Substitutions in an antibody Fv directed at a Gemmatimonadota DUF4878 protein

The target, a DUF4878 domain-containing protein or one domain of it: MRISVTVALLLAACGGGSNLGTAAPVASSAQALREFMKAAADSSISRMAELWGTSHGPAGATRNPADFEKRLILIQTYLRADSTKVVSDIGVPGEEDQRRLQVAIYRMGCMKQVPALMLRLKNGGWIVNNIELASAGNPARPCEES

The starting Fv: VH: QVQLQESGPGLVAPSQSLSITCTVSGFSLLVATVNWVRQPPGKGLEWLGMIKFFDNVSYNSALKSRLSISKDNSKSQVFLKMNSLHTDDTARYYCARIMGFRMDYWGQGTTLTVSS VL: DIVLTQSPASLSASVGETVTITCRASGNVFNYVAWYQQKQGKSPQLLVYYASNLADGVPSRFSGSGSGTQYSLKINSLQPEDFGSYYCQHFLSSPYTFGGGTKLEIK

Folding the sequences together gives this model.
């Protein structure tokens, strides 16, 4: 009696320039932004890098731009907050893989609203594509109008 | 204080290329988006494109094939290049910062004349 | 692409009058609308953002309103310095198109 085991190797050939990494995809744009804000509060640059990037993939996986860690440290500095809340989440017409969100950040009882553009990757995971840090104001003077 | 300033060639012949530099101060190109807008004489404003922190660029679709936007973060400069100029490209060219849902600071603009 | 249609294209008014300029979008822009003033020979200056928020230093006689596809800029009690051109712009999706402009002239 012969037992034949057929192992089919599926080679997923993705076009050059993409690296989606191995982090579990986050299926909701709002949840991805919440996790990004939490990573910033926790000073977890590596987790921020899993949740921030372009259509080619998160910066932690693609390692682009080369100075992504420096940029994430600066982003984390602007986004330090006592608490945060996603307060708006809307689709972009004609762009099913993009959503515009706003996150309210609270520091010492004062609030700033910070816009973000979220992008859905080919694996269905959402990441931060852009976050408007100037809208966060000066973290050293949280109640000052910018 | 936030400032943007454009510099360009002024006069260029048709079929040639345009290169304009926007020099910024009072903010970092690492965390800000800069865009380009033009205005033909006596006409309205036309959005040309923008460059973001990943050097990700969006262009006006009608001009996309002729436009290139890039930046040098260390020099605080943003560059606009436009190829294959024709007389309809005569305009004042502005760079401006996008903050949230607005363009809060504009350069003074630089005039390009495309003439033979 | 979202098209913004401004009306009127030109408008004559006297000092002290109240005027309204409108901006209609070809699709919902979710209040991602800004308004600019441009005086002859000058760069545009921000007046209103997110449909109704006044920019710093803008006199309270300016106000923005609207939702969905319909947005307005209102100028109460016109002053001599208010004459010039006005533009709306949206920020929902690239391209961030402008309205065609409204030229406000002294009567």
């Amino acid at each position: 009696m012969r037992i034949s085991v057929t192992v089919a190797l599926l080679l997923a050939a993705c076009g050059g320039g993409s690296n989606l990494g191995t982090a579990a995809p986050v299926a909701s744009s709002a949840q991805a932004l919440r996790e990004f804000m939490k990573a910033a509060a926790d000073s977890s640059i590596s987790r921020m890098a899993e949740l921030w990037g372009t259509s080619h993939g998160p910066a932690g996986a693609t390692r682009n731009p080369a100075d992504f860690e420096k940029r994430l440290i600066l982003i984390q500095t602007y986004l330090r907050a006592d608490s945060t809340k996603v307060v708006s989440d809307i689709g972009v017409p004609g762009e099913e893989d993009q959503r515009r969100l706003q996150v309210a950040i609270y520091r010492m009882g004062c609030m700033k609203q910070v816009p973000a553009l979220m992008l859905r990757l080919k694996n269905g995971g959402w990441i931060v594509n852009n976050i408007e840090l100037a809208s966060a104001g000066n973290p050293a003077r949280p109640c000052e109008e910018s | 204080q936030v400032q943007l300033q454009e510099s360009g060639p002024g006069l260029v012949a048709p079929s040639q290329s345009l290169s304009i530099t926007c020099t910024v101060s009072g903010f970092s190109l690492l965390v800000a988006t800069v865009n380009w807008v033009r205005q033909p004489p006596g006409k309205g404003l036309e959005w040309l494109g923008m460059i973001k922190f990943f050097d990700n660029v969006s262009y006006n679709s009608a001009l996309k094939s002729r436009l290139s936007i890039s930046k040098d973060n260390s020099k605080s400069q943003v560059f606009l290049k436009m190829n294959s100029l024709h007389t309809d490209d005569t305009a004042r060219y502005y760079c401006a910062r996008i903050m949230g849902f607005r363009m809060d600071y504009w350069g003074q603009g630089t005039t390009l004349t495309v003439s033979s | 692409d979202i098209v913004l249609t401004q009306s009127p294209a030109s408008l004559s008014a006297s000092v002290g009058e109240t005027v309204t300029i409108t901006c209609r979008a070809s699709g919902n822009v979710f209040n991602y609308v800004a308004w600019y003033q441009q005086k002859q020979g000058k760069s545009p200056q921000l007046l209103v953002y997110y449909a109704s928020n006044l920019a710093d230093g803008v006199p309270s006689r300016f106000s923005g309103s609207g939702s969905g596809t319909q947005y307005s800029l209102k100028i109460n009690s016109l002053q001599p310095e208010d004459f010039g051109s006005y533009y709306c712009q949206h920020f929902l999706s690239s391209p961030y198109t402008f309205g065609g402009g409204t030229k406000l002239e002294i009567k």

The site spanned a helical stretch around Arg71 and Leu74, a strand surface bearing Ile90, Arg100 and Pro115, and the segment from Asn130 to Ser135. Binder residues carry H: or L: for the heavy or light chain and are numbered sequentially along each; unprefixed residues are the target's. Every structure and binding outcome here was computed, and none was measured. Each variant was made from, and compared with, the best design so far, called the baseline.

Variant 1. L:Phe30Asn replaced a CDR-L1 ring that lay against Ile90. Predicted recognition of the target was far poorer. No reliable pose emerged, but a small polar amide is probably a poor cover for an isoleucine. The starting design remained the baseline.

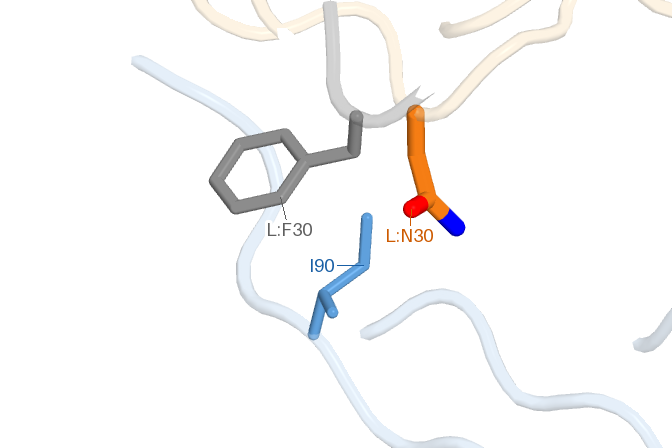
L:Phe30Asn beside Ile90, with the old side chain gray, the new one orange and target residues blue. Here and below, any dashes link polar atoms that lie close in one sampled model; the description keeps to bonds found in a majority of the models.

Variant 2. L:Leu92Ile altered a CDR-L3 residue resting on Pro93. This was predicted to enhance affinity greatly, and the variant became the baseline. The isoleucine kept Pro93, reached Ile90 and made a backbone hydrogen bond to Arg100, while H:Lys52 settled against Asn130. Branching nearer the backbone may have suited this nonpolar patch better.

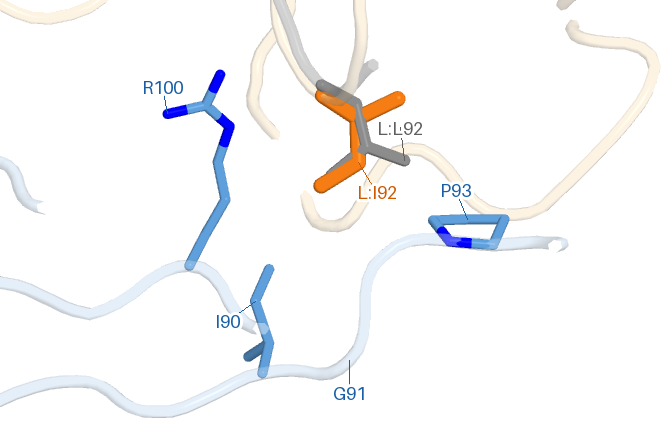
L:Leu92Ile with Ile90, Pro93 and Arg100.

Variant 3. H:Lys52Tyr, L:Asn28Ile and L:Ile92Phe were combined. H:Lys52 had contacted Asn130, L:Asn28 had grazed Pro93, and L:Ile92 had engaged Ile90, Pro93 and Arg100. Much worse binding was the prediction, and the baseline stood. The complex could not be modelled confidently. The new rings may have been too bulky, though no one substitution could be blamed.

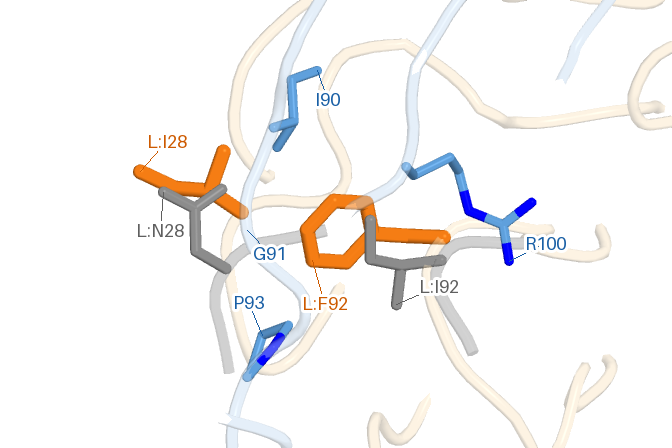
L:Ile92Phe and L:Asn28Ile near Ile90, Pro93 and Arg100.

Variant 4. H:Phe101Tyr changed a CDR-H3 ring lying on Arg100, Gln102 and Pro115. It came with L:Asn28Arg, at the edge of Pro93, and L:Phe30Val, over Ile90 and Pro93. Predicted affinity was far lower than that of the baseline, which was kept. The tyrosine lost Gln102, the valine lost Pro93, and the arginine still only brushed Pro93. L:Ile92 also left Ile90, and H:Val31 lost a backbone hydrogen bond with Ala134. New hydrogen bonds to Asn129 and Arg100 apparently did not compensate.

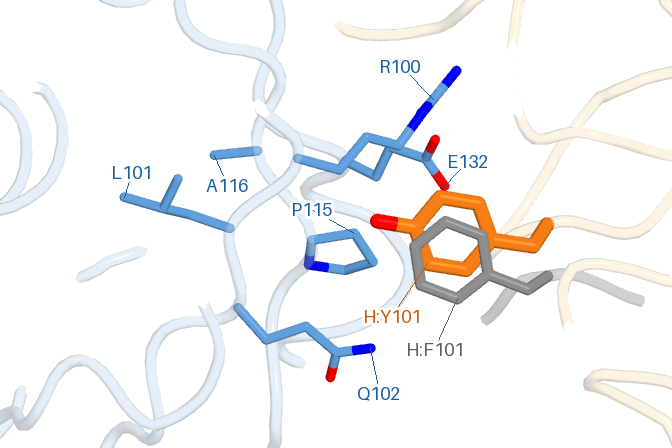
H:Phe101Tyr among Arg100, Gln102 and Pro115.

Variant 5. H:Gly100Gln added a side chain where CDR-H3 had offered only a backbone hydrogen bond to Glu132. It rendered the binder more potent in the prediction and joined the baseline. The glutamine preserved that bond, lay against Pro115 and Ser135, and hydrogen-bonded to Ser135 and the Gln113 backbone. A long, neutral side chain with a polar tip seemed to fill unused space and find partners there.

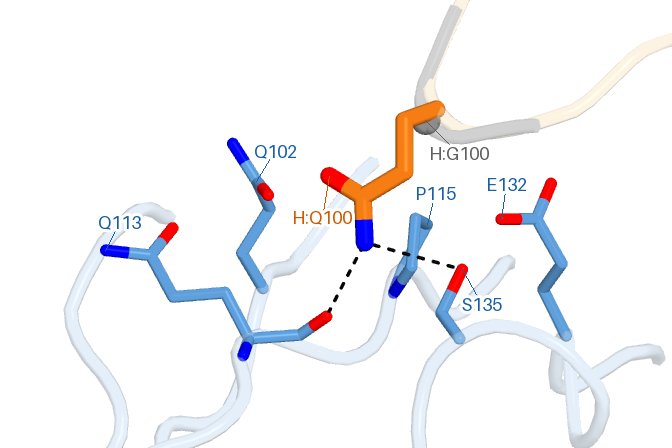
H:Gly100Gln with Gln113, Pro115, Glu132 and Ser135.

Variant 6. L:Ile92Pro replaced the side chain covering Ile90 and Pro93. With proline present, modelled binding appeared diminished, so the isoleucine stayed. The backbone hydrogen bond to Arg100 survived, but the nonpolar contacts did not, suggesting that the side chain mattered in its own right.

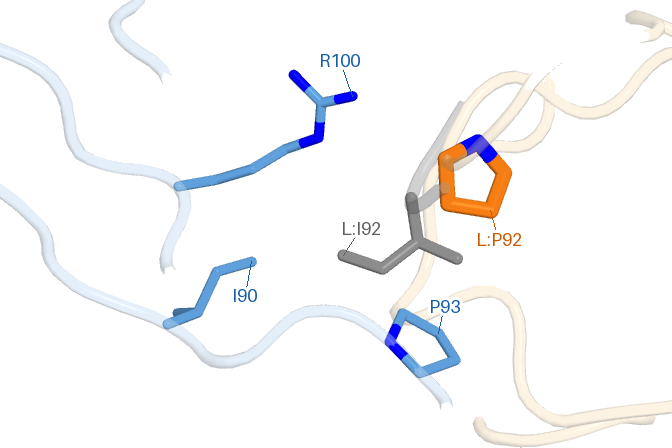
L:Ile92Pro near Ile90, Pro93 and Arg100.

Variant 7. L:Tyr32Gln removed another CDR-L1 ring that leaned on Ile90. Predicted recognition was essentially intact, and the baseline did not change. The glutamine only skimmed Ile90 and Arg100, H:Gln100 lost its hydrogen bond to Ser135, and H:Phe101 came off Arg100. The contacts did not explain why these losses cost so little.

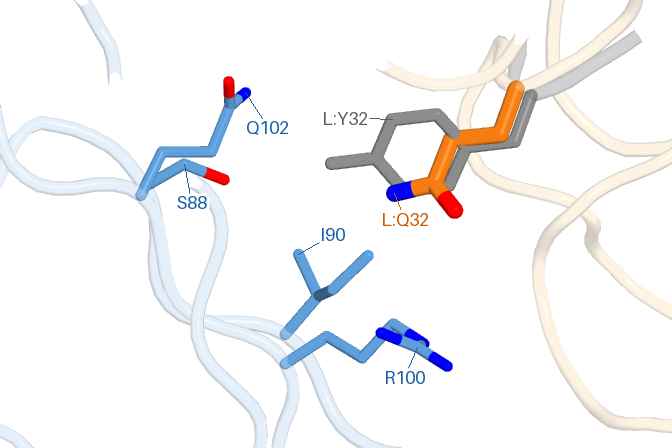
L:Tyr32Gln with Ser88, Ile90, Arg100 and Gln102.

Variant 8. H:Val31Arg, H:Gln100Tyr and L:Phe30His were made together. H:Val31, in CDR-H1, had nestled against Tyr78, Leu133 and Ala134, bonding backbone to backbone with Ala134. H:Gln100 had bridged Gln113 and Ser135, and L:Phe30 had covered Ile90. The set was computed to reduce affinity sharply and was dropped. It gave no dependable pose. A charge among nonpolar residues, a lost amide and a more polar ring were all plausible causes.

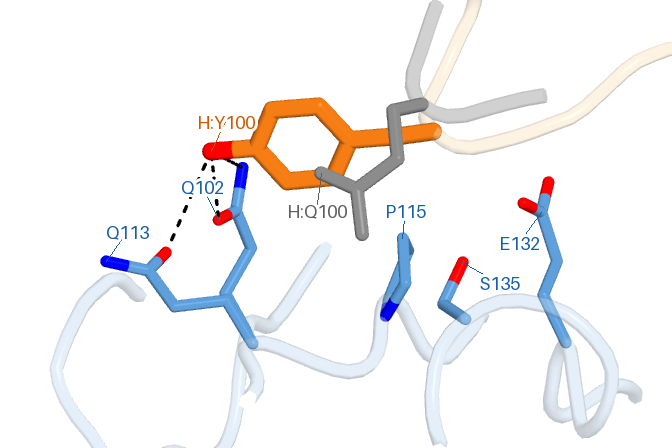
H:Gln100Tyr near Gln113, Pro115, Glu132 and Ser135.

Variant 9. H:Met99Asp changed a CDR-H3 residue that sat on Ala134. Far worse binding was expected from the model, and methionine was retained. The aspartate kept Ala134 and hydrogen-bonded to the side chain and backbone of Ser135, but it lay close to Glu132. Heavy-chain contacts also shifted toward Arg71 and Leu74, with H:Val31 losing Tyr78 and its bond to Ala134. Repulsion between the carboxylates probably outweighed the new bonds.

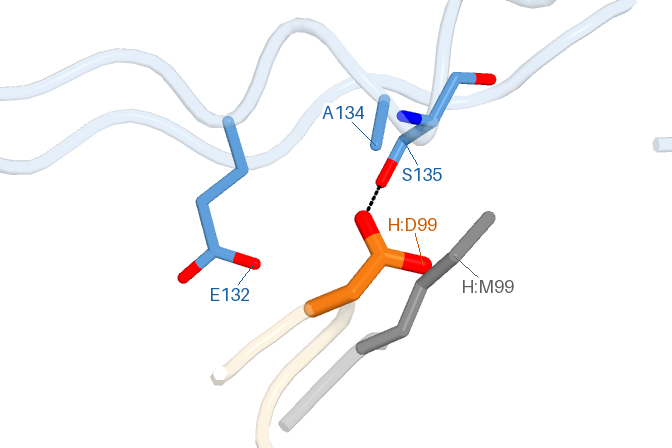
H:Met99Asp beside Glu132, Ala134 and Ser135.

Variant 10. H:Val31Phe enlarged the residue set against Tyr78, Leu133 and Ala134. Computed affinity fell far below that of the baseline, which stood. The ring touched Leu74 and Leu133 but gave up Tyr78, Ala134 and the backbone hydrogen bond, while H:Leu30 lost Leu74. The space seemed too tight for an aromatic ring.

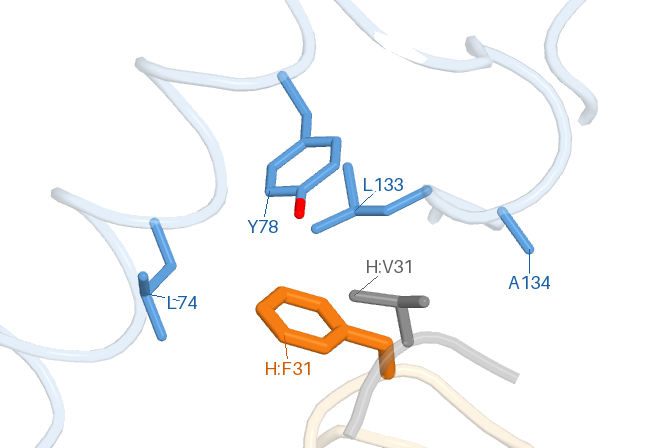
H:Val31Phe among Leu74, Tyr78, Leu133 and Ala134.

Variant 11. H:Lys52Arg, H:Ile98Gln and H:Phe101Leu were combined. The old residues had, respectively, contacted Asn130, grazed Glu132, and rested on Arg100 and Pro115. The set made the binder far more potent by prediction and became the baseline. The arginine kept Asn130, the glutamine hydrogen-bonded to Glu132, and the leucine held the ring's contacts while adding a backbone bond to Glu132. H:Val31 gained Leu74, and H:Gln100 now bonded to Ser135 through its backbone instead, though H:Phe54 left Trp52 and L:Ile92 left Pro93. Better pairing with Glu132 was a likely reason, but the credit belonged to the set.

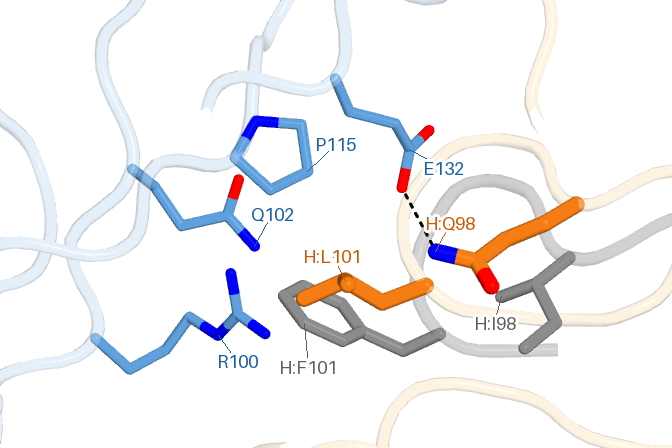
H:Phe101Leu and H:Ile98Gln with Arg100, Pro115 and Glu132.

Variant 12. H:Asn56His altered a CDR-H2 residue in marginal contact with Asn130. Binding appeared weaker in the prediction, so asparagine stayed. The histidine made no consistent contact with the target, and losing so light a touch did not readily explain the decline.

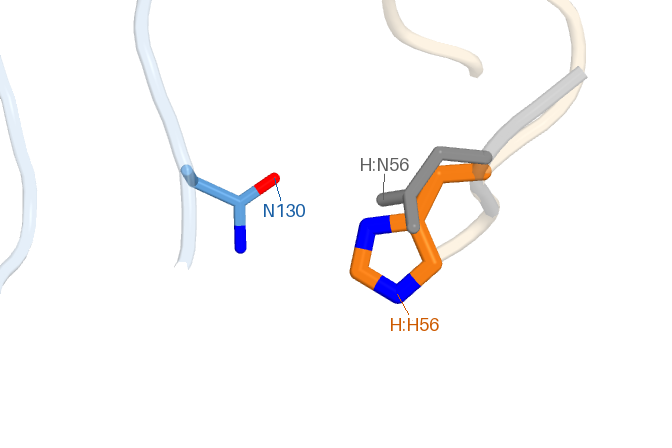
H:Asn56His near Asn130.

Variant 13. H:Val31Tyr replaced the valine, now enclosed by Leu74, Tyr78, Leu133 and Ala134. Modelled recognition was much poorer, and the baseline held. The tyrosine lost Leu74 but kept the other partners and the backbone bond to Ala134. Further off, L:Tyr32 lost a hydrogen bond to Ser88. These changes seemed small for the drop, although crowding would fit both this result and that for phenylalanine.

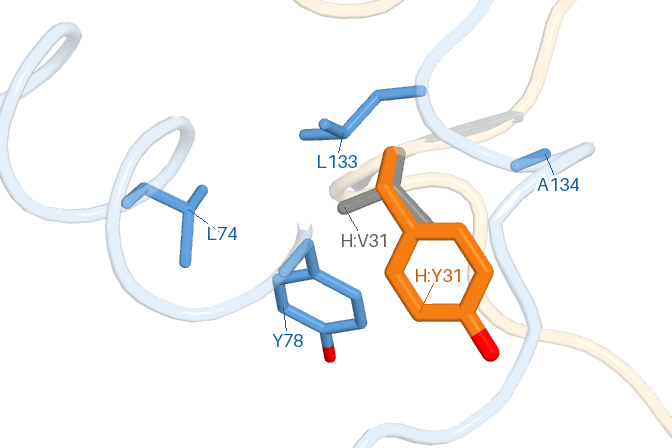
H:Val31Tyr among Leu74, Tyr78, Leu133 and Ala134.

Variant 14. H:Val31Ser, at that same enclosed position, came with H:Asp55Trp and H:Asn56Ile. In CDR-H2, H:Asp55 had formed a salt bridge with Arg71, and H:Asn56 had brushed Asn130. The combination was predicted to be strongly affinity-reducing and was not kept. No trustworthy pose was found. Both reduced nonpolar packing and removal of the charge pair could have contributed.

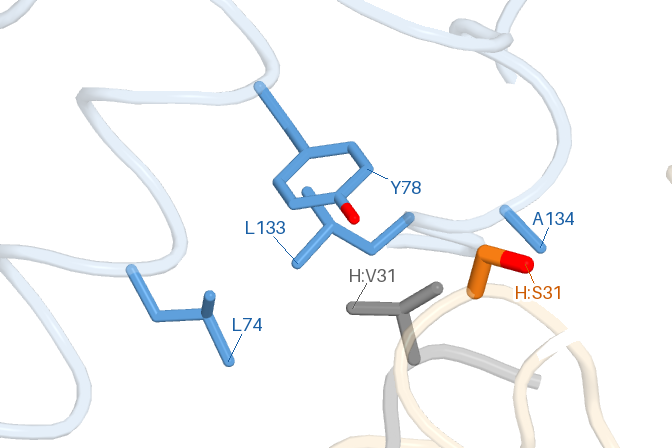
H:Val31Ser, laid onto the baseline's pose, with Leu74, Tyr78, Leu133 and Ala134.

Variant 15. L:Phe30Ile exchanged the ring on Ile90 for a branched aliphatic group. The prediction was worse binding, and phenylalanine stayed. The isoleucine still touched Ile90, but L:Tyr32 and L:Ile92 no longer did, although L:Ile92 regained Pro93. The ring may have helped seat its neighbours, so hydrophobicity alone seemed insufficient.

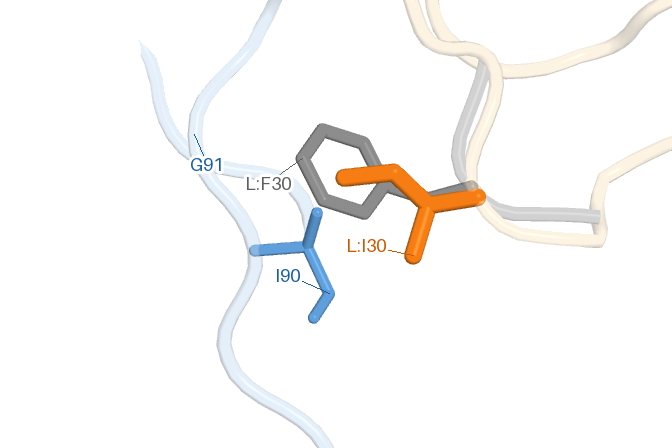
L:Phe30Ile beside Ile90 and Gly91.

Variant 16. L:Asn28Val, L:Tyr32Glu and L:Ile92Ser were made together. L:Asn28 had skimmed Pro93, and L:Tyr32 had bonded to Ser88 while lying on Ile90, Arg100 and Gln102. L:Ile92 had contacted Ile90, Val92 and Arg100. Predicted affinity was far lower than that of the baseline, which was retained. The pose was unresolved, but stripping nonpolar cover from Ile90 was a plausible cause.

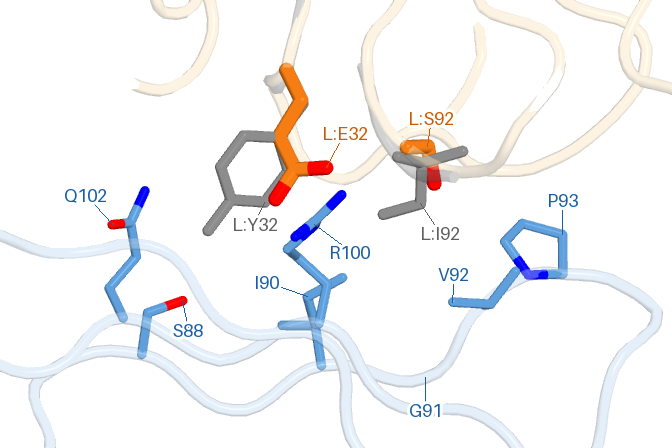
L:Tyr32Glu and L:Ile92Ser, laid onto the baseline's pose, near Ser88, Ile90, Val92 and Arg100.

The best design was variant 11, carrying L:Leu92Ile, H:Gly100Gln, H:Lys52Arg, H:Ile98Gln and H:Phe101Leu. Its interface was modelled with confidence, and it was predicted to bind far better than the start.

Its sequence: VH: QVQLQESGPGLVAPSQSLSITCTVSGFSLLVATVNWVRQPPGKGLEWLGMIRFFDNVSYNSALKSRLSISKDNSKSQVFLKMNSLHTDDTARYYCARQMQLRMDYWGQGTTLTVSS VL: DIVLTQSPASLSASVGETVTITCRASGNVFNYVAWYQQKQGKSPQLLVYYASNLADGVPSRFSGSGSGTQYSLKINSLQPEDFGSYYCQHFISSPYTFGGGTKLEIK

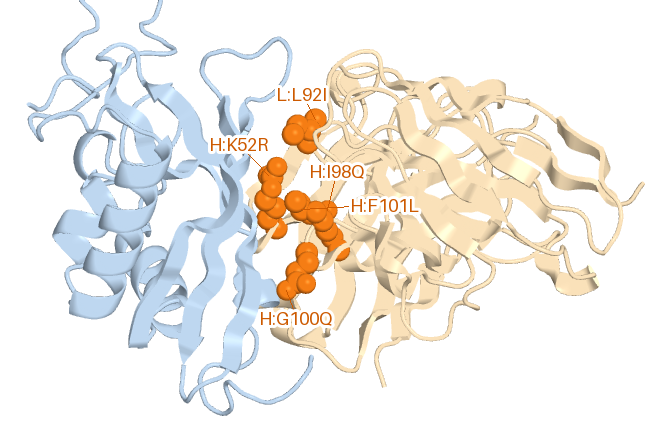
The whole final complex, with the target pale blue, the binder pale orange and side chains that differ from the start as orange spheres.

On the light chain, the predictions favored nonpolar cover for Ile90, with phenylalanine at L:30 and isoleucine at L:92, whose backbone also bonded to Arg100. L:32 tolerated glutamine on an earlier baseline, although tyrosine made broader contacts in the final one.

On the heavy chain, they favored a compact valine at H:31, among Leu74, Tyr78, Leu133 and Ala134. In CDR-H3 they favored methionine over aspartate at H:99, and glutamine at H:100 reaching the Gln113 backbone. Glutamine at H:98 facing Glu132, leucine at H:101 on Arg100 and Pro115, and arginine at H:52 were supported only as a set. Asparagine was preferred to histidine at H:56. H:Phe53 and H:Phe54 packed against the helical stretch and H:Asp55 paired with Arg71, but none was tested alone.

The predictions argued against aromatic bulk at H:31, a negative charge at H:99 beside Glu132, proline at L:92, and smaller or polar replacements for the ring at L:30.